A helical minibinder against a Xanthomonadaceae phage tail protein

A threonine set between an aspartate and a glutamate marks the helical site studied here, on a phage tail protein from Xanthomonadaceae. All structures and binding outcomes were computed by a model, and none was measured experimentally.

Target sequence: MGIKVMAIAEGYYGNVLRTPGAANAEFEIASEDELGKWMEVVDGGTPAEPEADPFLDRTVADITGDLASLTPEQLVSYRDAESKGKARKGVLEAIDTETAARSAEA

Starting binder, 85 residues: SNNKKKSKNKTLNGEELKKFDKLEDLGDKVHGDIQQGKIPSSSDIKKLKKLVEELPDDVDDEEYETTIALAKVYLRAIERLKKKS

The two are predicted to dock like this:
């Protein structure tokens, strides 16, 4: 129920020394009042998510030509990024079509 | 006078505009079939291929490029479905 954070420098929280890159580097704090300079907020629980990708900074035609080479995980990630960005109908529909076709191959 | 400039930056003629409209309609139908995991009819597939081949794909217009690109995606998805059967 708290705010999820990751240590970016050594610091104590909850009587545990939090070391960047260690298993204890990710922890929860009760509120923003506990947020220190040695930690940063982790949005969504996954600390490394590409927000901008030159793949989507291309025309719809170029993007659709490469969809067949993407993994299912990439399709989900790019669809989410596109919907939050320009939200181009052509890109969203193309990704949805590719995803549906792969799912129907069973 | 009628100032509908929908084809202002294009070289498409009236026949090509009709084909483009048909492509959009057929694409919507085919899209629905693919979403259900169904192979579109052979007639629909042939019509879709013909429209994509007959319409220029190097027109510098985002709306036309998008529609053509989607149709190509639909055809690729259909090939995947056909390999299953």
């Amino acid at each position: 129920m708290g705010i999820k954070v990751m240590a970016i420098a050594e610091g104590y929280y909850g009587n545990v020394l939090r070391t960047p890159g260690a298993a204890n580097a990710e922890f929860e704090i009760a509120s923003e009042d506990e947020l220190g300079k040695w930690m940063e907020v982790v949005d969504g629980g996954t600390p490394a998510e590409p927000e901008a990708d030159p793949f989507l900074d291309r025309t719809v035609a170029d993007i659709t030509g490469d969809l067949a080479s993407l993994t299912p995980e990439q399709l989900v990630s790019y669809r989410d990024a596109e919907s939050k960005g320009k939200a181009r109908k052509g890109v969203l529909e193309a990704i949805d079509t590719e995803t549906a076709a792969r799912s129907a191959e069973a | 006078s009628n100032n509908k400039k929908k084809s202002k930056n294009k070289t498409l003629n009236g026949e090509e505009l009709k084909k483009f409209d048909k492509l959009e309609d057929l694409g919507d139908k085919v899209h629905g079939d693919i979403q259900q995991g169904k192979i579109p009819s052979s007639s629909d597939i042939k019509k879709l291929k013909k429209l994509v081949e007959e319409l220029p794909d190097d027109v510098d217009d985002e709306e036309y490029e998008t529609t053509i690109a989607l149709a190509k995606v639909y055809l690729r998805a259909i090939e995947r479905l056909k390999k299953k059967s």

The binder faced the target with helices 1 and 3. Each trial altered the baseline, meaning the best design so far, and was compared with it.

Trial 1. Valine in place of the binder's loop residue Asp58 left predicted affinity about the same. Neither side chain made lasting contact with the target, and the baseline stayed.

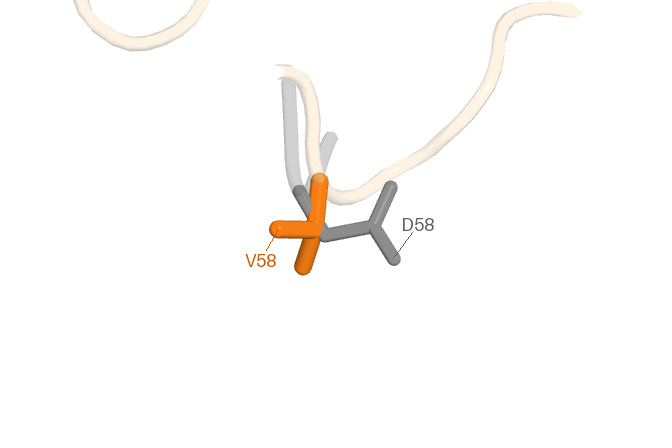
Valine in place of Asp58, with the old side chain gray and the new one orange; target residues, blue in the close-ups, are too distant to appear here. The close-ups each come from a single predicted structure, whose polar contacts are dashed; the text goes by what most predictions agree on, which may be fewer bonds.

Trial 2. Tyrosine in place of Ala77, on binder helix 3, made binding far less likely, by the model. Alanine had only grazed the target's Thr97 and Ala101, and the variant could not be placed reliably. The gap was probably too narrow for a ring.

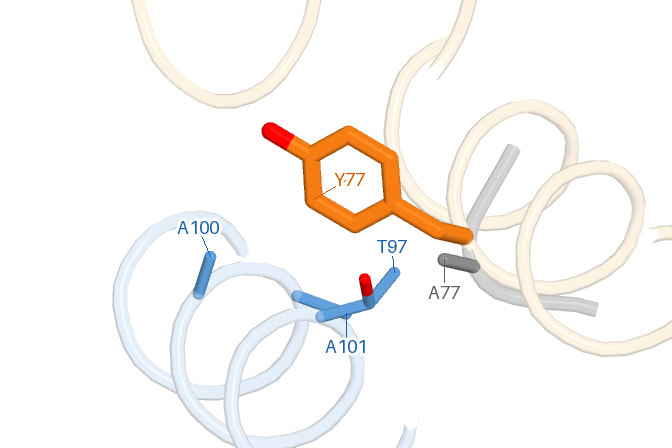
Tyrosine in place of Ala77, with target Thr97, Ala100 and Ala101.

Trial 3. Aspartate in place of Thr66 and alanine in place of Lys84, both on binder helix 3, raised predicted affinity. Asp66 still lay against the target's Val60, while Ala84 kept target Glu105 but lost Ala104. The binder's Asp28 gained a salt bridge to target Lys89, and its Leu70 and Arg76 lost contact with target Gly90 and Ala68, respectively. Neither substitution could be credited alone, and both entered the baseline.

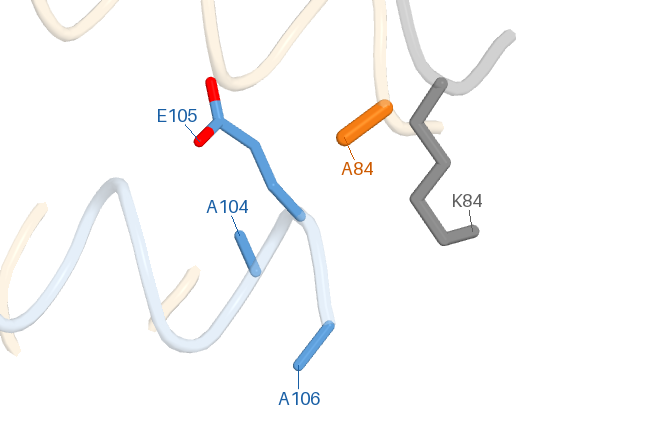
Alanine in place of Lys84, with target Ala104, Glu105 and Ala106.

Trial 4. Lysine in place of Leu70, phenylalanine in place of Tyr74 and glutamate in place of Arg80, all on binder helix 3, sharply lowered predicted affinity. No dependable pose emerged. Leucine had covered the target's Glu93 and Ala94, tyrosine had hydrogen-bonded to Glu93, and arginine had formed salt bridges with Glu98 and Glu105. Charging a packing position, removing a hydroxyl or setting acid against acid could each have contributed.

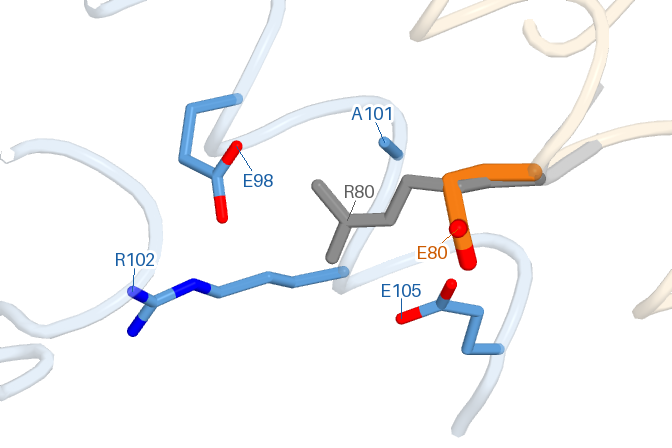
Glutamate in place of Arg80, overlaid on the earlier pose, with target Glu98, Ala101, Arg102 and Glu105.

Trial 5. The binder received glutamine in place of Ser1 in a loop, lysine in place of His31 on helix 1 and lysine in place of Leu70 on helix 3, and predicted affinity fell steeply. Its position was uncertain. Ser1 had made no steady contact, so suspicion fell on losing His31, which hydrogen-bonded to the target's Thr97, or on again charging position 70.

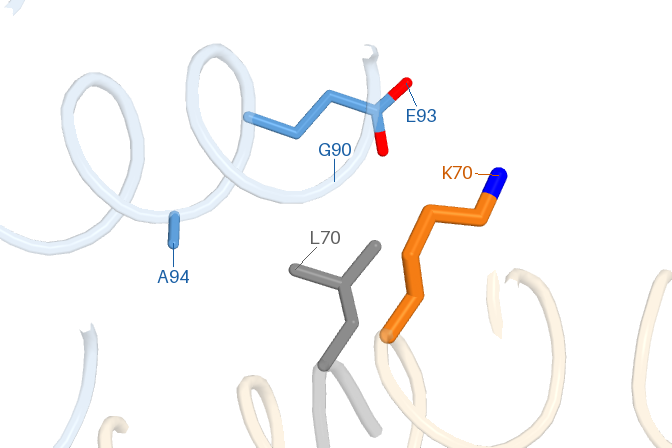
Lysine in place of Leu70, with target Gly90, Glu93 and Ala94.

Trial 6. Lysine in place of Ser43 on binder helix 2, with threonine in place of Asp66 on helix 3, was expected to reduce affinity. Position 43 stayed off the interface, and Thr66 still met the target's Val60. The contacts with target Gly90 and Ala68 returned, while the salt bridge to Lys89 vanished. This reversal of trial 3 suggested that aspartate helped seat the binder, though it was not tested alone.

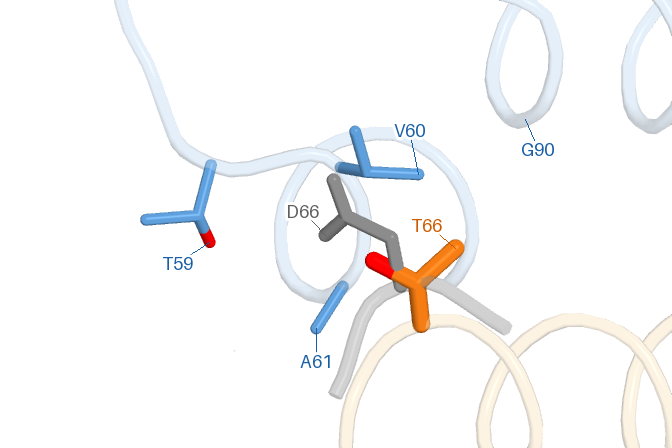
Threonine in place of Asp66, with target Thr59, Val60, Ala61 and Gly90.

Trial 7. With threonine in place of His31 on helix 1 and asparagine in place of Ala84 on helix 3, the binder was much less likely to bind, by the model. Asn84 still touched the target's Glu105, but Thr31 lost Glu93 and merely brushed Thr97. The binder's Gln35 also left target Asp96, and the Lys89 salt bridge broke. Threonine may have been too short to support helix 1.

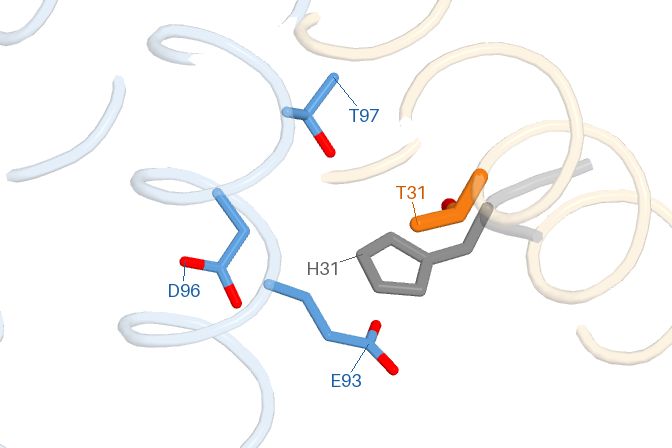
Threonine in place of His31, with target Glu93, Asp96 and Thr97.

Trial 8. Aspartate in place of Ile34, on binder helix 1, caused a large drop in predicted affinity. Isoleucine had rested on the target's Thr97, and the variant found no convincing pose. Replacing nonpolar packing with a carboxylate beside an acidic helix was probably costly.

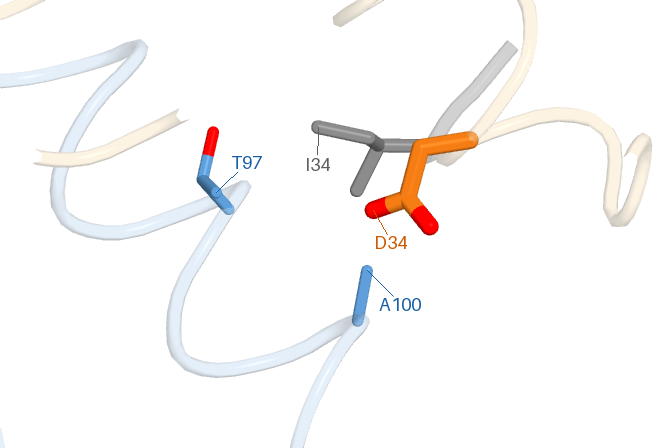
Aspartate in place of Ile34, overlaid on the earlier pose, with target Thr97 and Ala100.

Trial 9. Glutamate in place of Asp66, tyrosine in place of Leu70 and leucine in place of Tyr74, along binder helix 3, were expected to reduce affinity greatly. The old residues had met the target's Val60, Glu93, Ala94 and Thr97, and the new arrangement was unresolved. Crowding at position 70 or loss of the Tyr74 hydrogen bond was plausible.

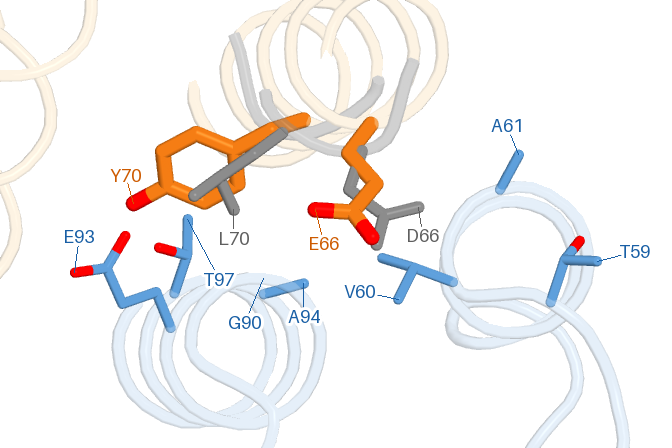
Tyrosine in place of Leu70 and glutamate in place of Asp66, with target residues including Val60, Gly90, Glu93 and Ala94.

Trial 10. The binder took arginine in place of His31 on helix 1 and tyrosine in place of Ala69 on helix 3, and predicted affinity plunged. No reliable complex was obtained. Alanine had sat against the target's Ala61, perhaps leaving little room for tyrosine, while flexible arginine may have replaced histidine's ring poorly.

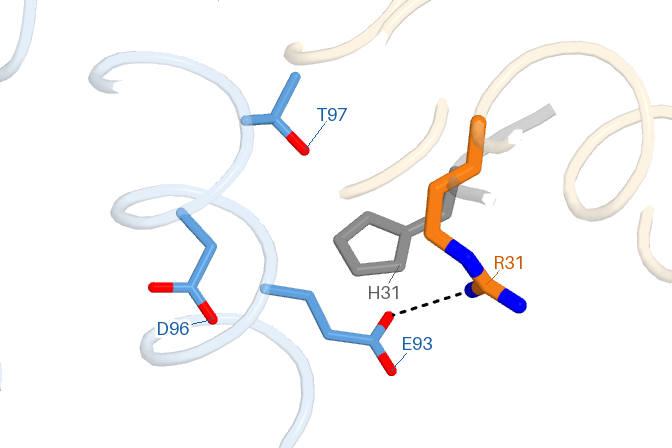
Arginine in place of His31, with target Glu93, Asp96 and Thr97.

Trial 11. Leucine in place of Val73, on binder helix 3, was expected to enhance affinity. It touched the same target residues, Thr64, Ala94 and Thr97, while the binder's Leu70 regained target Gly90. The extra carbon probably filled the space between the target's helices better, and leucine also favors helical structure more than valine. Leu73 joined the baseline.

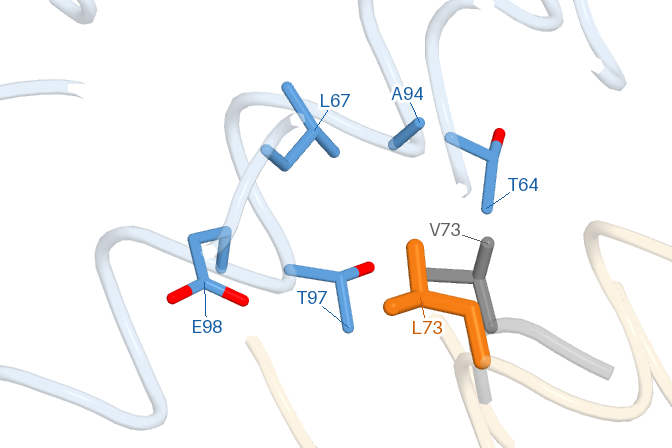
Leucine in place of Val73, with target Thr64, Leu67, Ala94, Thr97 and Glu98.

Trial 12. Arginine in place of Lys5 in a binder loop and isoleucine in place of Gln35 on helix 1 made binding more likely, by the model. Position 5 remained off the interface. Ile35 lay against the target's Asp96 without glutamine's hydrogen bond to its backbone. The binder's His31 moved its hydrogen bond from target Thr97 to the Glu93 backbone, and binder Asp66 lost one to the backbone of target Val60. These contacts did not clearly explain the gain. Both substitutions were kept.

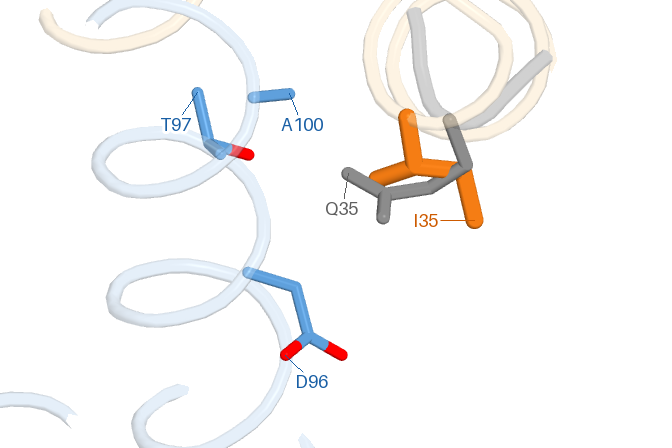
Isoleucine in place of Gln35, with target Asp96, Thr97 and Ala100.

Trial 13. The binder took phenylalanine in place of His31 on helix 1, isoleucine in place of Asp44 on helix 2 and arginine in place of Lys83 on helix 3, and predicted affinity rose. Of these, only Phe31 touched the target, giving up histidine's hydrogen bond but spreading across Glu93 and Asp96. Broader ring packing was a plausible, though unisolated, cause. All three were carried forward.

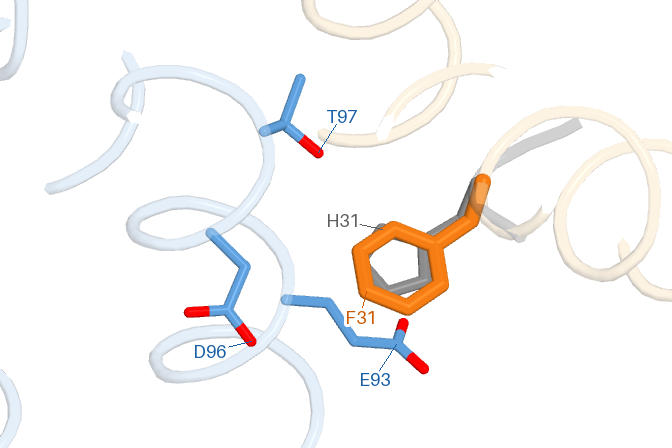
Phenylalanine in place of His31, with target Glu93, Asp96 and Thr97.

Trial 14. Lysine in place of Glu62, glutamine in place of Leu70 and histidine in place of Arg76, all on binder helix 3, made binding far less likely, by the model. Lys62 scarcely reached the target's Thr59, and His76 lost a marginal contact with Thr64. Gln70 hydrogen-bonded to target Glu93 but gave up packing against Val60, Gly90 and Ala94, probably a poor exchange.

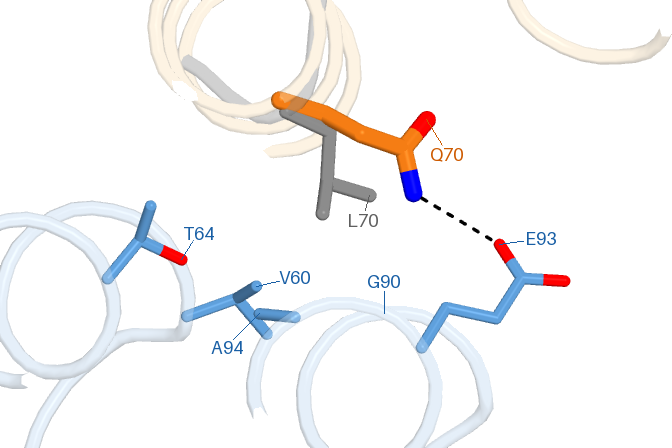
Glutamine in place of Leu70, with target Val60, Thr64, Gly90, Glu93 and Ala94.

Trial 15. Methionine in place of Leu73, histidine in place of Tyr74 and tyrosine in place of Arg80, on binder helix 3, lowered predicted affinity considerably. Met73 reached the target's Leu67 and Glu98 but left Ala94. His74 hydrogen-bonded to target Thr97 instead of Glu93, and Tyr80 kept only Ala101. The lost salt bridges may have outweighed the new contacts.

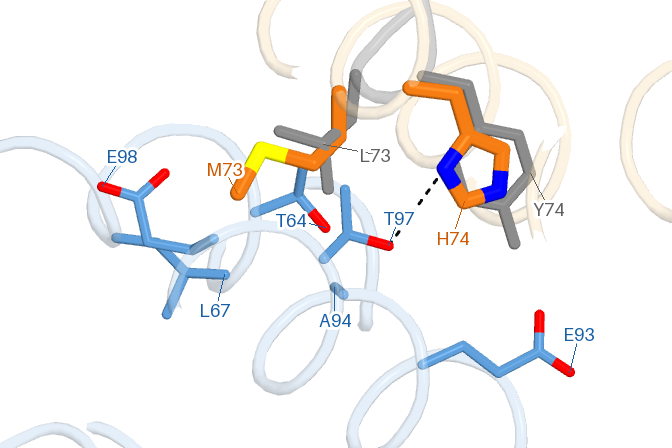
Methionine in place of Leu73 and histidine in place of Tyr74, with target residues including Leu67, Glu93, Ala94 and Thr97.

Trial 16. With methionine in place of Ile35 on binder helix 1 and asparagine in place of Glu62 on helix 3, predicted affinity fell. Met35 still met the target's Asp96, while the shorter Asn62 hardly reached Thr59. Either weaker edge contact or methionine's flexibility could have been responsible.

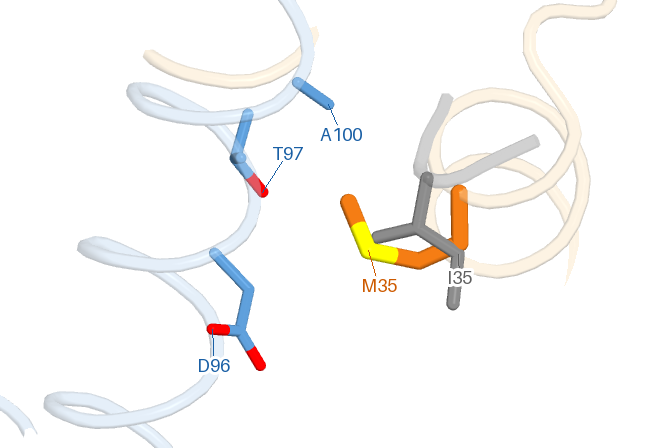
Methionine in place of Ile35, with target Asp96, Thr97 and Ala100.

Trial 17. Asparagine in place of both Asp66 and Arg80, on binder helix 3, was expected to reduce affinity sharply. Asn66 preserved the packing on target Val60 and a hydrogen bond to the Ala61 backbone. Asn80 hydrogen-bonded to target Glu105 but lost arginine's salt bridges, and binder Ala84 left Glu105. The binder's Arg76 paired with target Glu98, apparently without compensating.

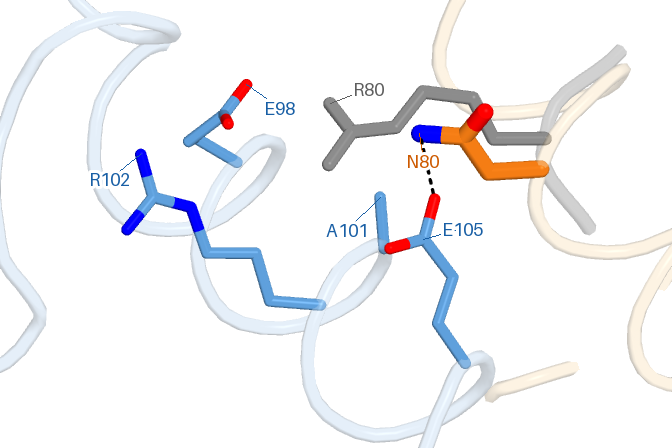
Asparagine in place of Arg80, with target Glu98, Ala101, Arg102 and Glu105.

The best design came from trial 13. It had a confidently modelled interface and was far more likely to bind than the starting design, by the model. It carried the new residues Arg5, Phe31, Ile35, Ile44, Asp66, Leu73, Arg83 and Ala84.

Final sequence: SNNKRKSKNKTLNGEELKKFDKLEDLGDKVFGDIIQGKIPSSSIIKKLKKLVEELPDDVDDEEYEDTIALAKLYLRAIERLKRAS

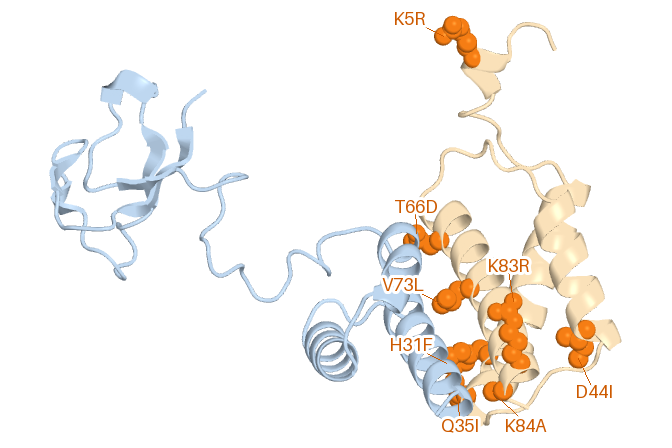
The final complex, with the target pale blue, the binder pale orange and side chains that differ from the start shown as orange spheres.

The predictions favored a nonpolar center with polar contacts around it. The clearest evidence, from single substitutions, supported leucine at binder position 73 against target Thr64, Ala94 and Thr97, isoleucine at 34 against Thr97, and small alanine at 77.

Combined substitutions gave less certain support to the rest. On binder helix 1, they favored Phe31 and Ile35 covering the target's Glu93 and Asp96. On helix 3, they favored Leu70 over target Val60, Gly90 and Ala94, Tyr74 hydrogen-bonded to Glu93, and Arg80 bridging Glu98 and Glu105. Binder Glu62, Asp66 and Ala69 suited the target's Thr59 to Ala61 edge, and Ala84 the opposite end.

The changes to avoid, by the model, were an acid at binder position 34, bulky rings at 77 and possibly 69, polar or charged residues at 70, and loss of the positive charge at 80.